User: The target is an alpha-1,2-fucosyltransferase from Meloidogyne. Its site mixes aromatic and aliphatic side chains with lysines and exposed backbone, so a binder has to cover greasy surface while still giving polar groups a partner. How does this 63-residue minibinder meet that problem?

Target: MAKSKSKICQKCGFCGALLLNKSKEAIIKIKGNYLQSYKYFNNYIGEIKEFYKFKKNIQKGGESIAKKLFGNITKAFKFCVHIRRGDFIKIGQASKKQFTNKAINFLIPKLEKKFNQKNISIVLFGKDKNFINELEIDKKYKIYMPEINNSGVNMYFAINYCNAYLITASSSTFAWWIGFLMPEEVPIFYYNCHLECIHIKKKDYFLPKWKGINYNYLGKLKFV

Starting binder: MPSPNSVIVILPDGEEIEVPKKELKPLMDGGIALWKDPKTNKEYILLPVRDNGELKQEAFELE

Structure prediction before any mutation:
Amino acid sequence: MAKSKSKICQKCGFCGALLLNKSKEAIIKIKGNYLQSYKYFNNYIGEIKEFYKFKKNIQKGGESIAKKLFGNITKAFKFCVHIRRGDFIKIGQASKKQFTNKAINFLIPKLEKKFNQKNISIVLFGKDKNFINELEIDKKYKIYMPEINNSGVNMYFAINYCNAYLITASSSTFAWWIGFLMPEEVPIFYYNCHLECIHIKKKDYFLPKWKGINYNYLGKLKFV
Amino acid sequence: MPSPNSVIVILPDGEEIEVPKKELKPLMDGGIALWKDPKTNKEYILLPVRDNGELKQEAFELE
């Protein structure tokens, strides 16, 4: 029992902020400089995952959407795919149709085997409906396309209703935060980008437990 | 001096700007919030930090 209280206090800067912030806004920071690597603030996010909850209005919003969307089919394994287009298109960082289609087809049989599932539902997150409608997904799978206009509600919904998660636009900070806050047991996959993410140090950005996917020399997908 | 209805936001490039508290949308316990910059339409997750005794909000762009 003392170890759980010591665990909170062992992260002295963040621990101090948790203990001192009785009004919910004060976090005491030991380092006064701006962060250069997600690894530095990763400890803060780990504490957030363990001890912090989403605000009630966000929880209610996400649960309302799930009830409307899934109804009586609440037990289906949900394979969630984050798709980003919009302003990413002109900078070459947007989700790509070929990769997205191939990655879904590559992952589904592996997820079916790993989780002993035969009725995987696919949940497609993204605002670009034309792109999503042009995806060539086998019609035997149930497909959901939630329309969520609030970023916090979207994060809560994905974090609480996805059983596996694929990031197709790996420079998307939004997709990254969703993946980072996912429960430990949820497998997370990402497009192991090359030129699209030359500005990212991939070892510092993608968590070690996440599995990268890209093409081999024959144009077939592999884990990397 | 401090504006009691504002917070200091540290943008990813290190620039500090003053943001009205009413523009922050609470996300999680511990003062974690979302903020959409009305000038750029960019959205950020804000993590409360303390810099030399001053409470500030470190911003991470969500796009």

Model: Structures and outcomes alike are computed from a modelled interface, not measured. On binder strand 3, L27 and D29 pair backbones with target K55 and K53, while M28 lies against target I48, Y52, K53 and F54. Strands 4 and 5 add further contacts. At the binder's C-terminal end, F60 meets target F41, L62 meets target F174 and W177, and E63 meets target F88 and T173. This design starts as the current lead.

User: What happens with binder D29→W, on strand 3?

Model: Computed binding is about level, so D29 stays. Tryptophan gives up the salt bridge to target K55 and the contact with Y52, but keeps the backbone pairing with K53 and lies along both lysines. The pose shifts, and binder E63 gains backbone hydrogen bonds to target T173 and F174. Gains and losses may simply cancel.

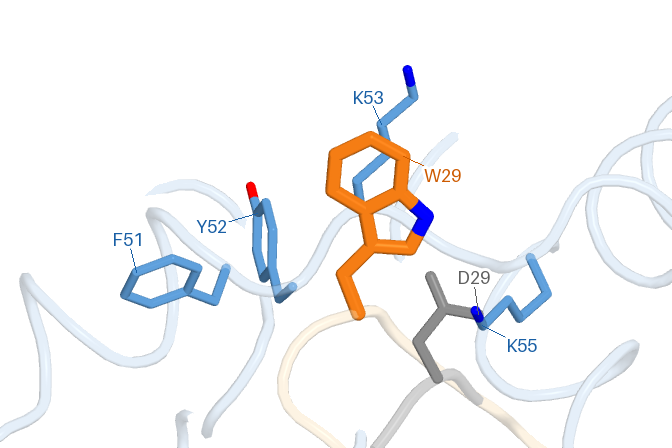
Binder D29→W, with the old side chain gray, the new one orange, and target Y52, K53 and K55 blue. Each close-up shows one of several predicted models, with close polar atoms joined by dashes; some don't hold up in repeat predictions, and the text doesn't count them.

User: And L47→Q on strand 5, together with F60→L on strand 6?

Model: The pair scores below the current lead and is dropped. Binder F60 rests on target F41, and binder L47 grazes target W177. The variant has no reliable pose, so poorer cover of these aromatics is only an inference, and neither substitution can be singled out.

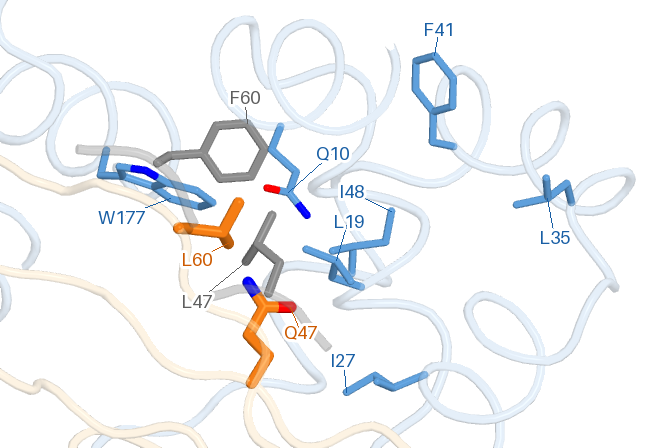
Binder L47→Q and F60→L, with target L35, F41 and W177.

User: What about R50→D, on strand 5?

Model: That is a predicted loss, and R50 stays. The arginine only brushes target K29, and the charge-reversed variant cannot be placed confidently. The contacts don't explain this result.

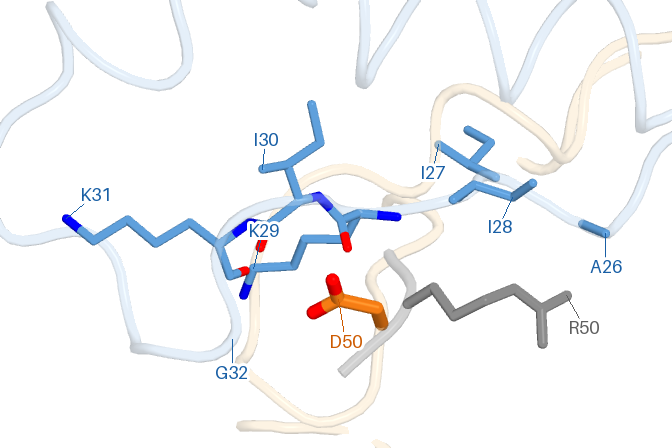
Binder R50→D, laid onto the earlier pose, with target I27, I28 and K29.

User: How does a trial of L27→H on strand 3 and G31→F on strand 4 fare?

Model: Computed binding goes down, and neither is kept. Binder L27 sits against target F54 and G152, whereas G31 has no consistent partner. Histidine may be too polar or phenylalanine too bulky, but the variant's pose is too uncertain to tell.

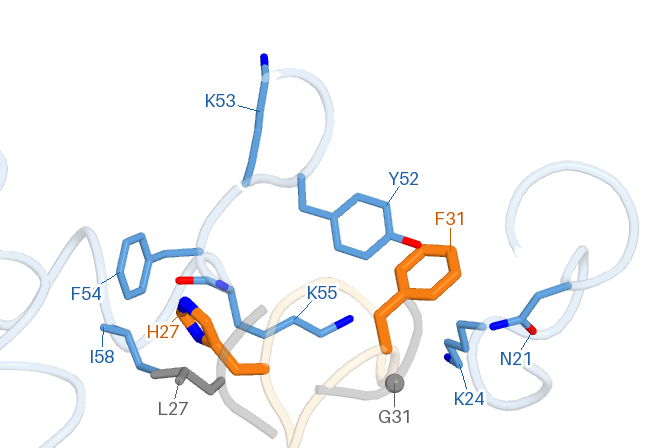
Binder L27→H and G31→F, overlaid on the earlier pose, with target Y52, F54 and K55.

User: And M28→R alone, on strand 3?

Model: The modelled interaction gets weaker, so methionine remains. It occupies a largely nonpolar patch formed by target I48, Y52 and F54. No dependable pose emerges for arginine, though burying a charge there would plausibly be costly.

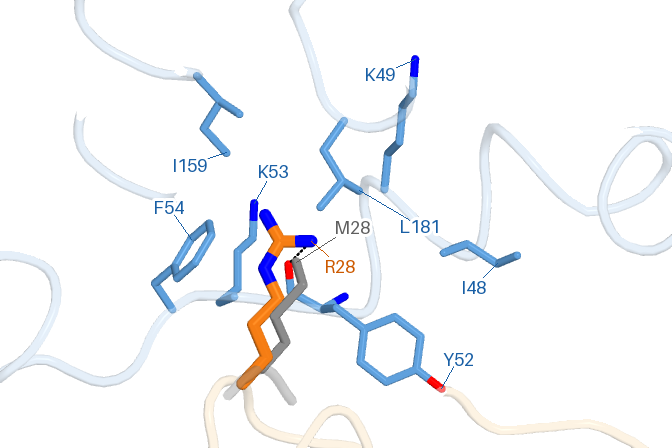
Binder M28→R, with target I48, Y52 and F54.

User: What does D51→I do on strand 5?

Model: It brings a large predicted gain and becomes the current lead. Aspartate scarcely reaches target K29, while isoleucine settles against target A17 in a shifted pose. Binder E63 also gains backbone hydrogen bonds to target T173 and F174. Those bonds appear with D29→W too, without a net benefit, so trading a poorly partnered charge for nonpolar contact probably matters.

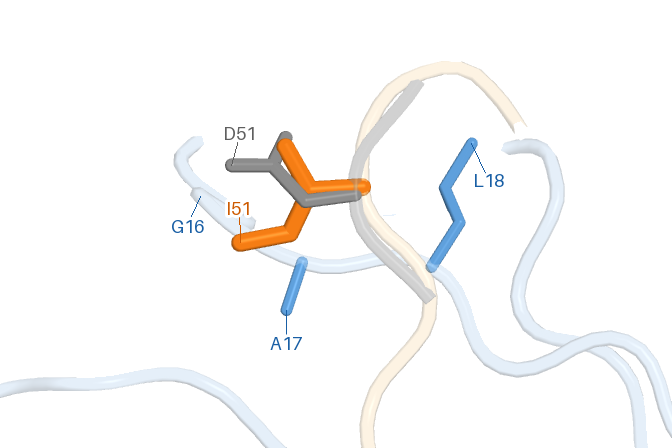
Binder D51→I, with the old binder laid onto the new pose, beside target G16, A17 and L18.

User: How about E63→V, in the terminal loop?

Model: Computed binding goes up, and V63 joins I51 in the current lead. Glutamate touches target F88 but sits near target D87, another negative charge. Valine keeps F88 and the backbone hydrogen bonds, and adds side-chain contact with target T173. Less repulsion and closer packing could both contribute.

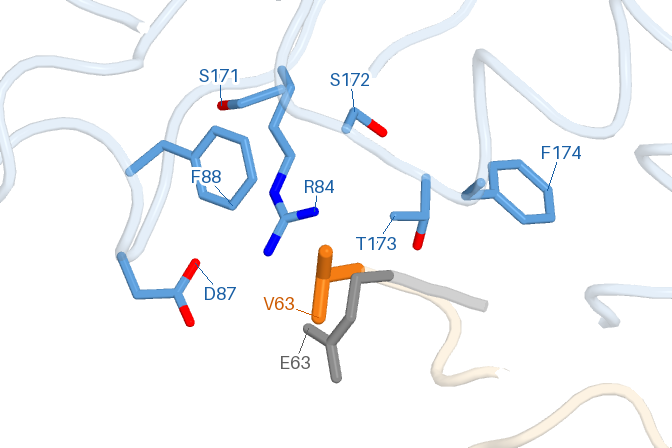
Binder E63→V, with target D87, F88 and T173.

User: What comes of K25→E on strand 3 with F60→W on strand 6?

Model: The pair scores above the current lead, and both carry forward. Binder K25 has no steady partner, whereas E25 hydrogen-bonds to target N150. Binder F60 by now touches target Y40, F41 and W177; the larger tryptophan keeps F41 and exchanges the others for Y34. Either substitution, or both, could be responsible.

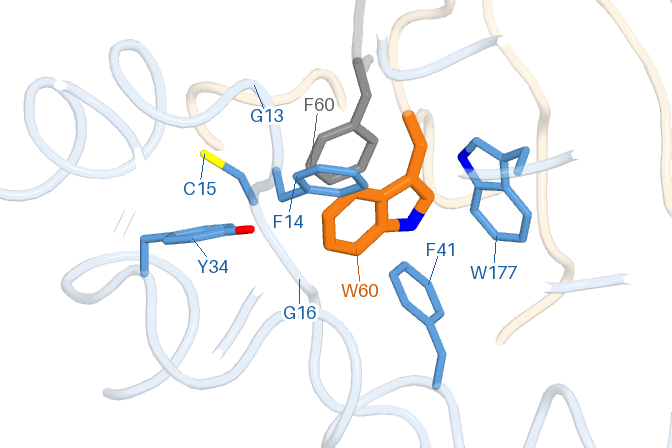
Binder F60→W, with target Y34, F41 and W177.

User: And E25→V with D29→N, both on strand 3?

Model: The predicted loss is large, so both are discarded. Valine cannot make the hydrogen bond to target N150. Asparagine still pairs backbones with target K53, but its link to K55 is a hydrogen bond instead of a salt bridge. Binder M28 and I32 also slip off target I48. Since D29→W loses that salt bridge at no net cost, charge at 29 is unlikely to be the whole explanation.

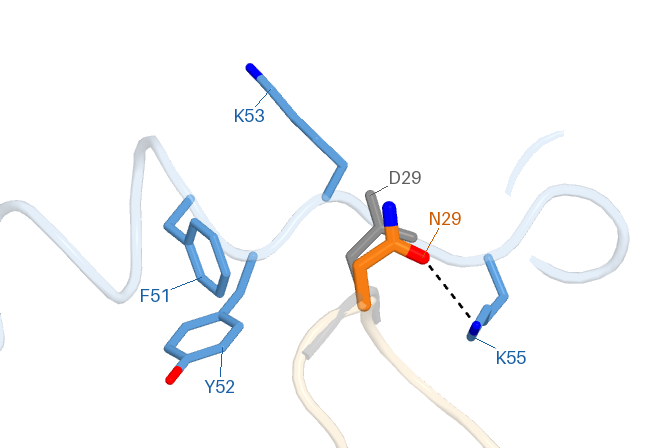
Binder D29→N, with target Y52, K53 and K55.

User: What about V63→I at the terminus?

Model: Computed binding barely moves, and valine stays. Isoleucine preserves valine's contacts and also reaches target Y34, which binder W60 releases. That looks like an even exchange.

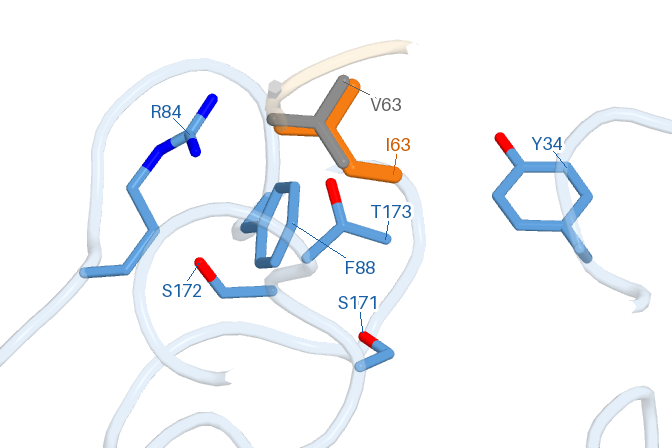
Binder V63→I, with target Y34, F88 and T173.

User: And V63→E?

Model: The modelled interaction gets weaker, leaving valine in place. Glutamate retains the backbone hydrogen bonds and target F88 but loses the packing against T173, while binder W60 leaves target Y34. This supports a preference for a modest nonpolar side chain at 63.

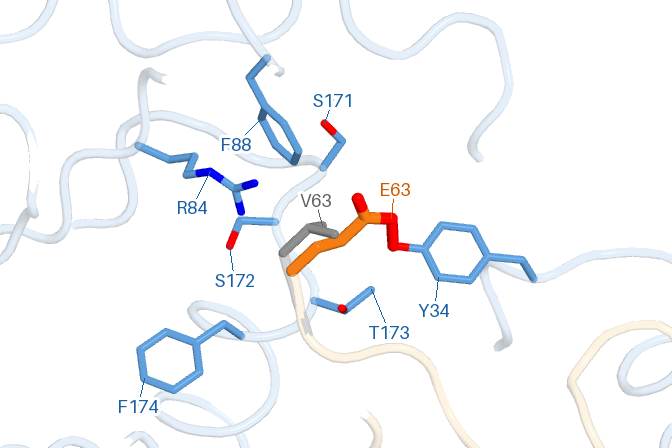
Binder V63→E, with target Y34, F88 and T173.

User: How does W60→E fare on strand 6?

Model: It scores below the current lead and is set aside. Glutamate touches target L35 and hydrogen-bonds to Q36 and W177, but abandons Y34 and F41. Binder L62 also loses target F174. The new polar bonds apparently don't repay the lost aromatic packing.

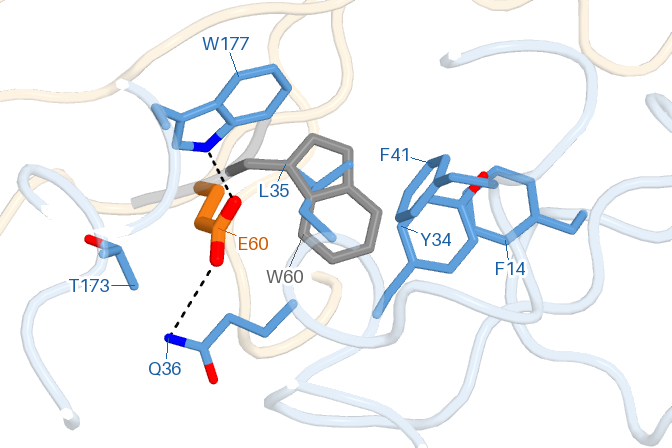
Binder W60→E, with target Y34, Q36, F41 and W177.

User: What about a trial of two loop substitutions, N52→T and V63→W?

Model: Computed binding goes down sharply, and neither is kept. Binder N52 only skims target K22, S23 and K24, while binder V63 lies against target F88 and T173. Tryptophan may be too large there, but with two changes and no trustworthy pose, that remains a guess.

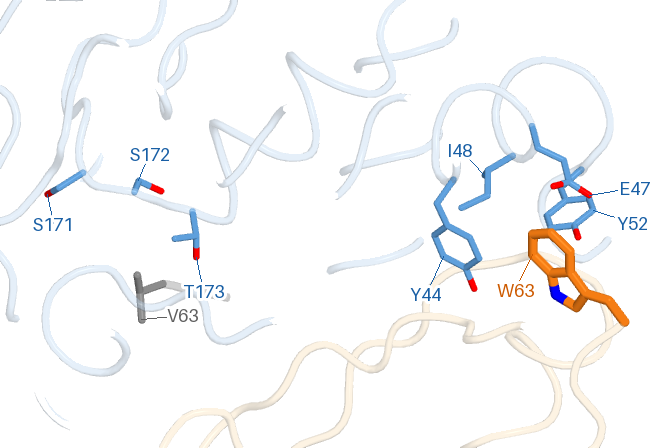
Binder V63→W, laid onto the earlier pose, with target Y44, S172 and T173.

User: And E43→D on strand 5 with E58→I on strand 6?

Model: The pair scores far below the current lead and is rejected. Binder E43 hydrogen-bonds to target S151, and aspartate loses that bond, perhaps because it is shorter. Position 58 has no lasting target contact either way. Binder W60 loses target Y34, while binder V63 gains a backbone hydrogen bond to target R84. Losing the S151 bond is a plausible cause, but this trial doesn't isolate it.

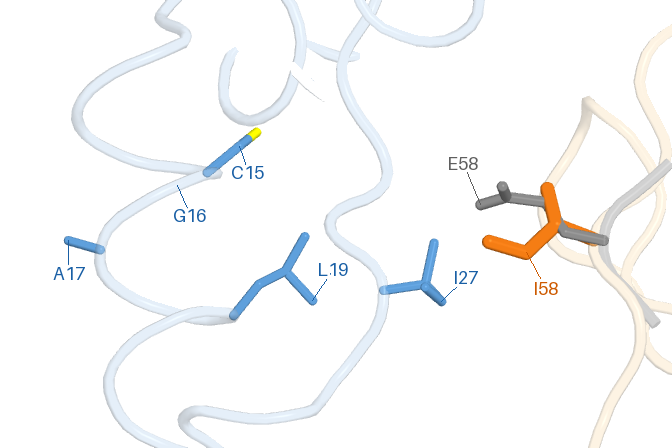
Binder E58→I, with target A17, L19 and I27.

User: What happens with M28→I on strand 3 and W60→G on strand 6?

Model: The modelled interaction gets much weaker, so neither carries forward. Branched isoleucine keeps target F54 but loses I48 and Y52. Glycine has no side chain to cover target Y34 and F41, and hardly touches L35. Binder D29 and I32 also leave target Y52. Both patches lose packing, so both may contribute.

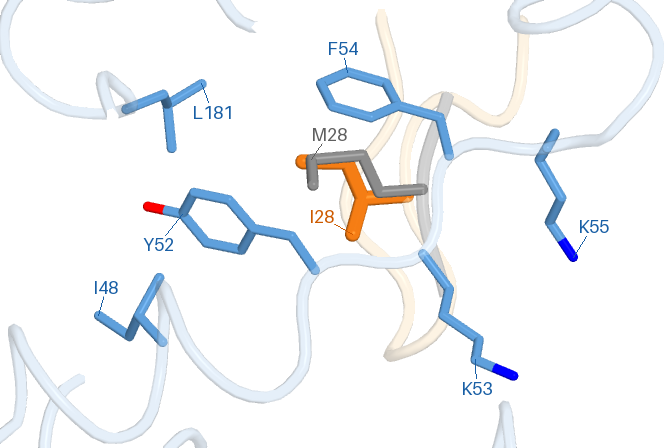
Binder M28→I, with target I48, Y52 and F54.

User: And L47→I, on strand 5?

Model: Predicted binding is essentially unchanged, and leucine stays. In the current lead it contacts target F41 and W177; isoleucine keeps W177 and swaps F41 for L20. One nonpolar contact seems to replace another.

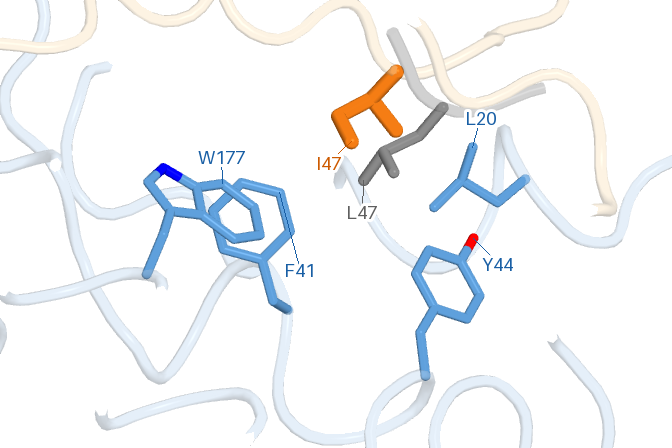
Binder L47→I, with target L20, F41 and W177.

User: Which design is best overall?

Model: The one carrying K25→E, D51→I, F60→W and E63→V. Its computed binding is far above the start's, and its interface is confidently predicted, with binder I51 now against target I27 and binder R50 against target N21.

Final binder: MPSPNSVIVILPDGEEIEVPKKELEPLMDGGIALWKDPKTNKEYILLPVRINGELKQEAWELV

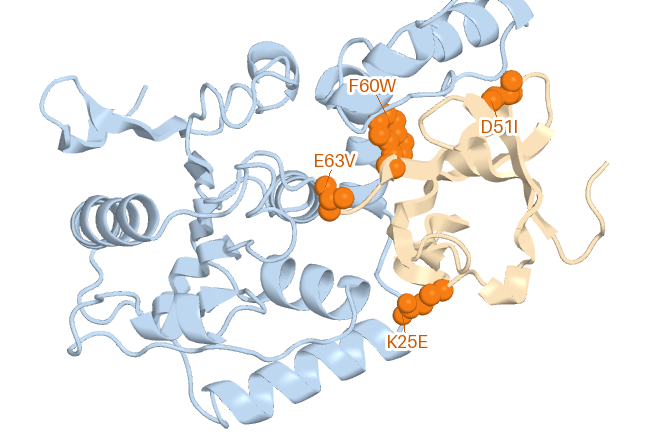
The final complex, with the target pale blue, the binder pale orange, and side chains that differ from the start as orange spheres.

User: So what does this target want from a binder?

Model: The predictions favor two stretches of backbone pairing surrounded by nonpolar packing. In one, binder L27 and D29 pair with target K55 and K53, while flexible M28 spans target I48, Y52 and F54, helped by binder I32. In the other, the binder's terminus bonds to target T173 and F174, with L62 covering target M155, F174 and W177, and valine or isoleucine at 63 meeting target F88.

Elsewhere on the binder, they favor isoleucine at 51, an aromatic at 60, and leucine or isoleucine at 47. Glutamates at 25 and 43 reach target N150 and S151, though their support comes only from paired substitutions.

Single substitutions argue against arginine at 28, aspartate at 50 or 51, and glutamate at 60 or 63. Paired trials suggest, less firmly, avoiding polar side chains at 27 and 47, a smaller residue at 60, and a bulky ring at 63.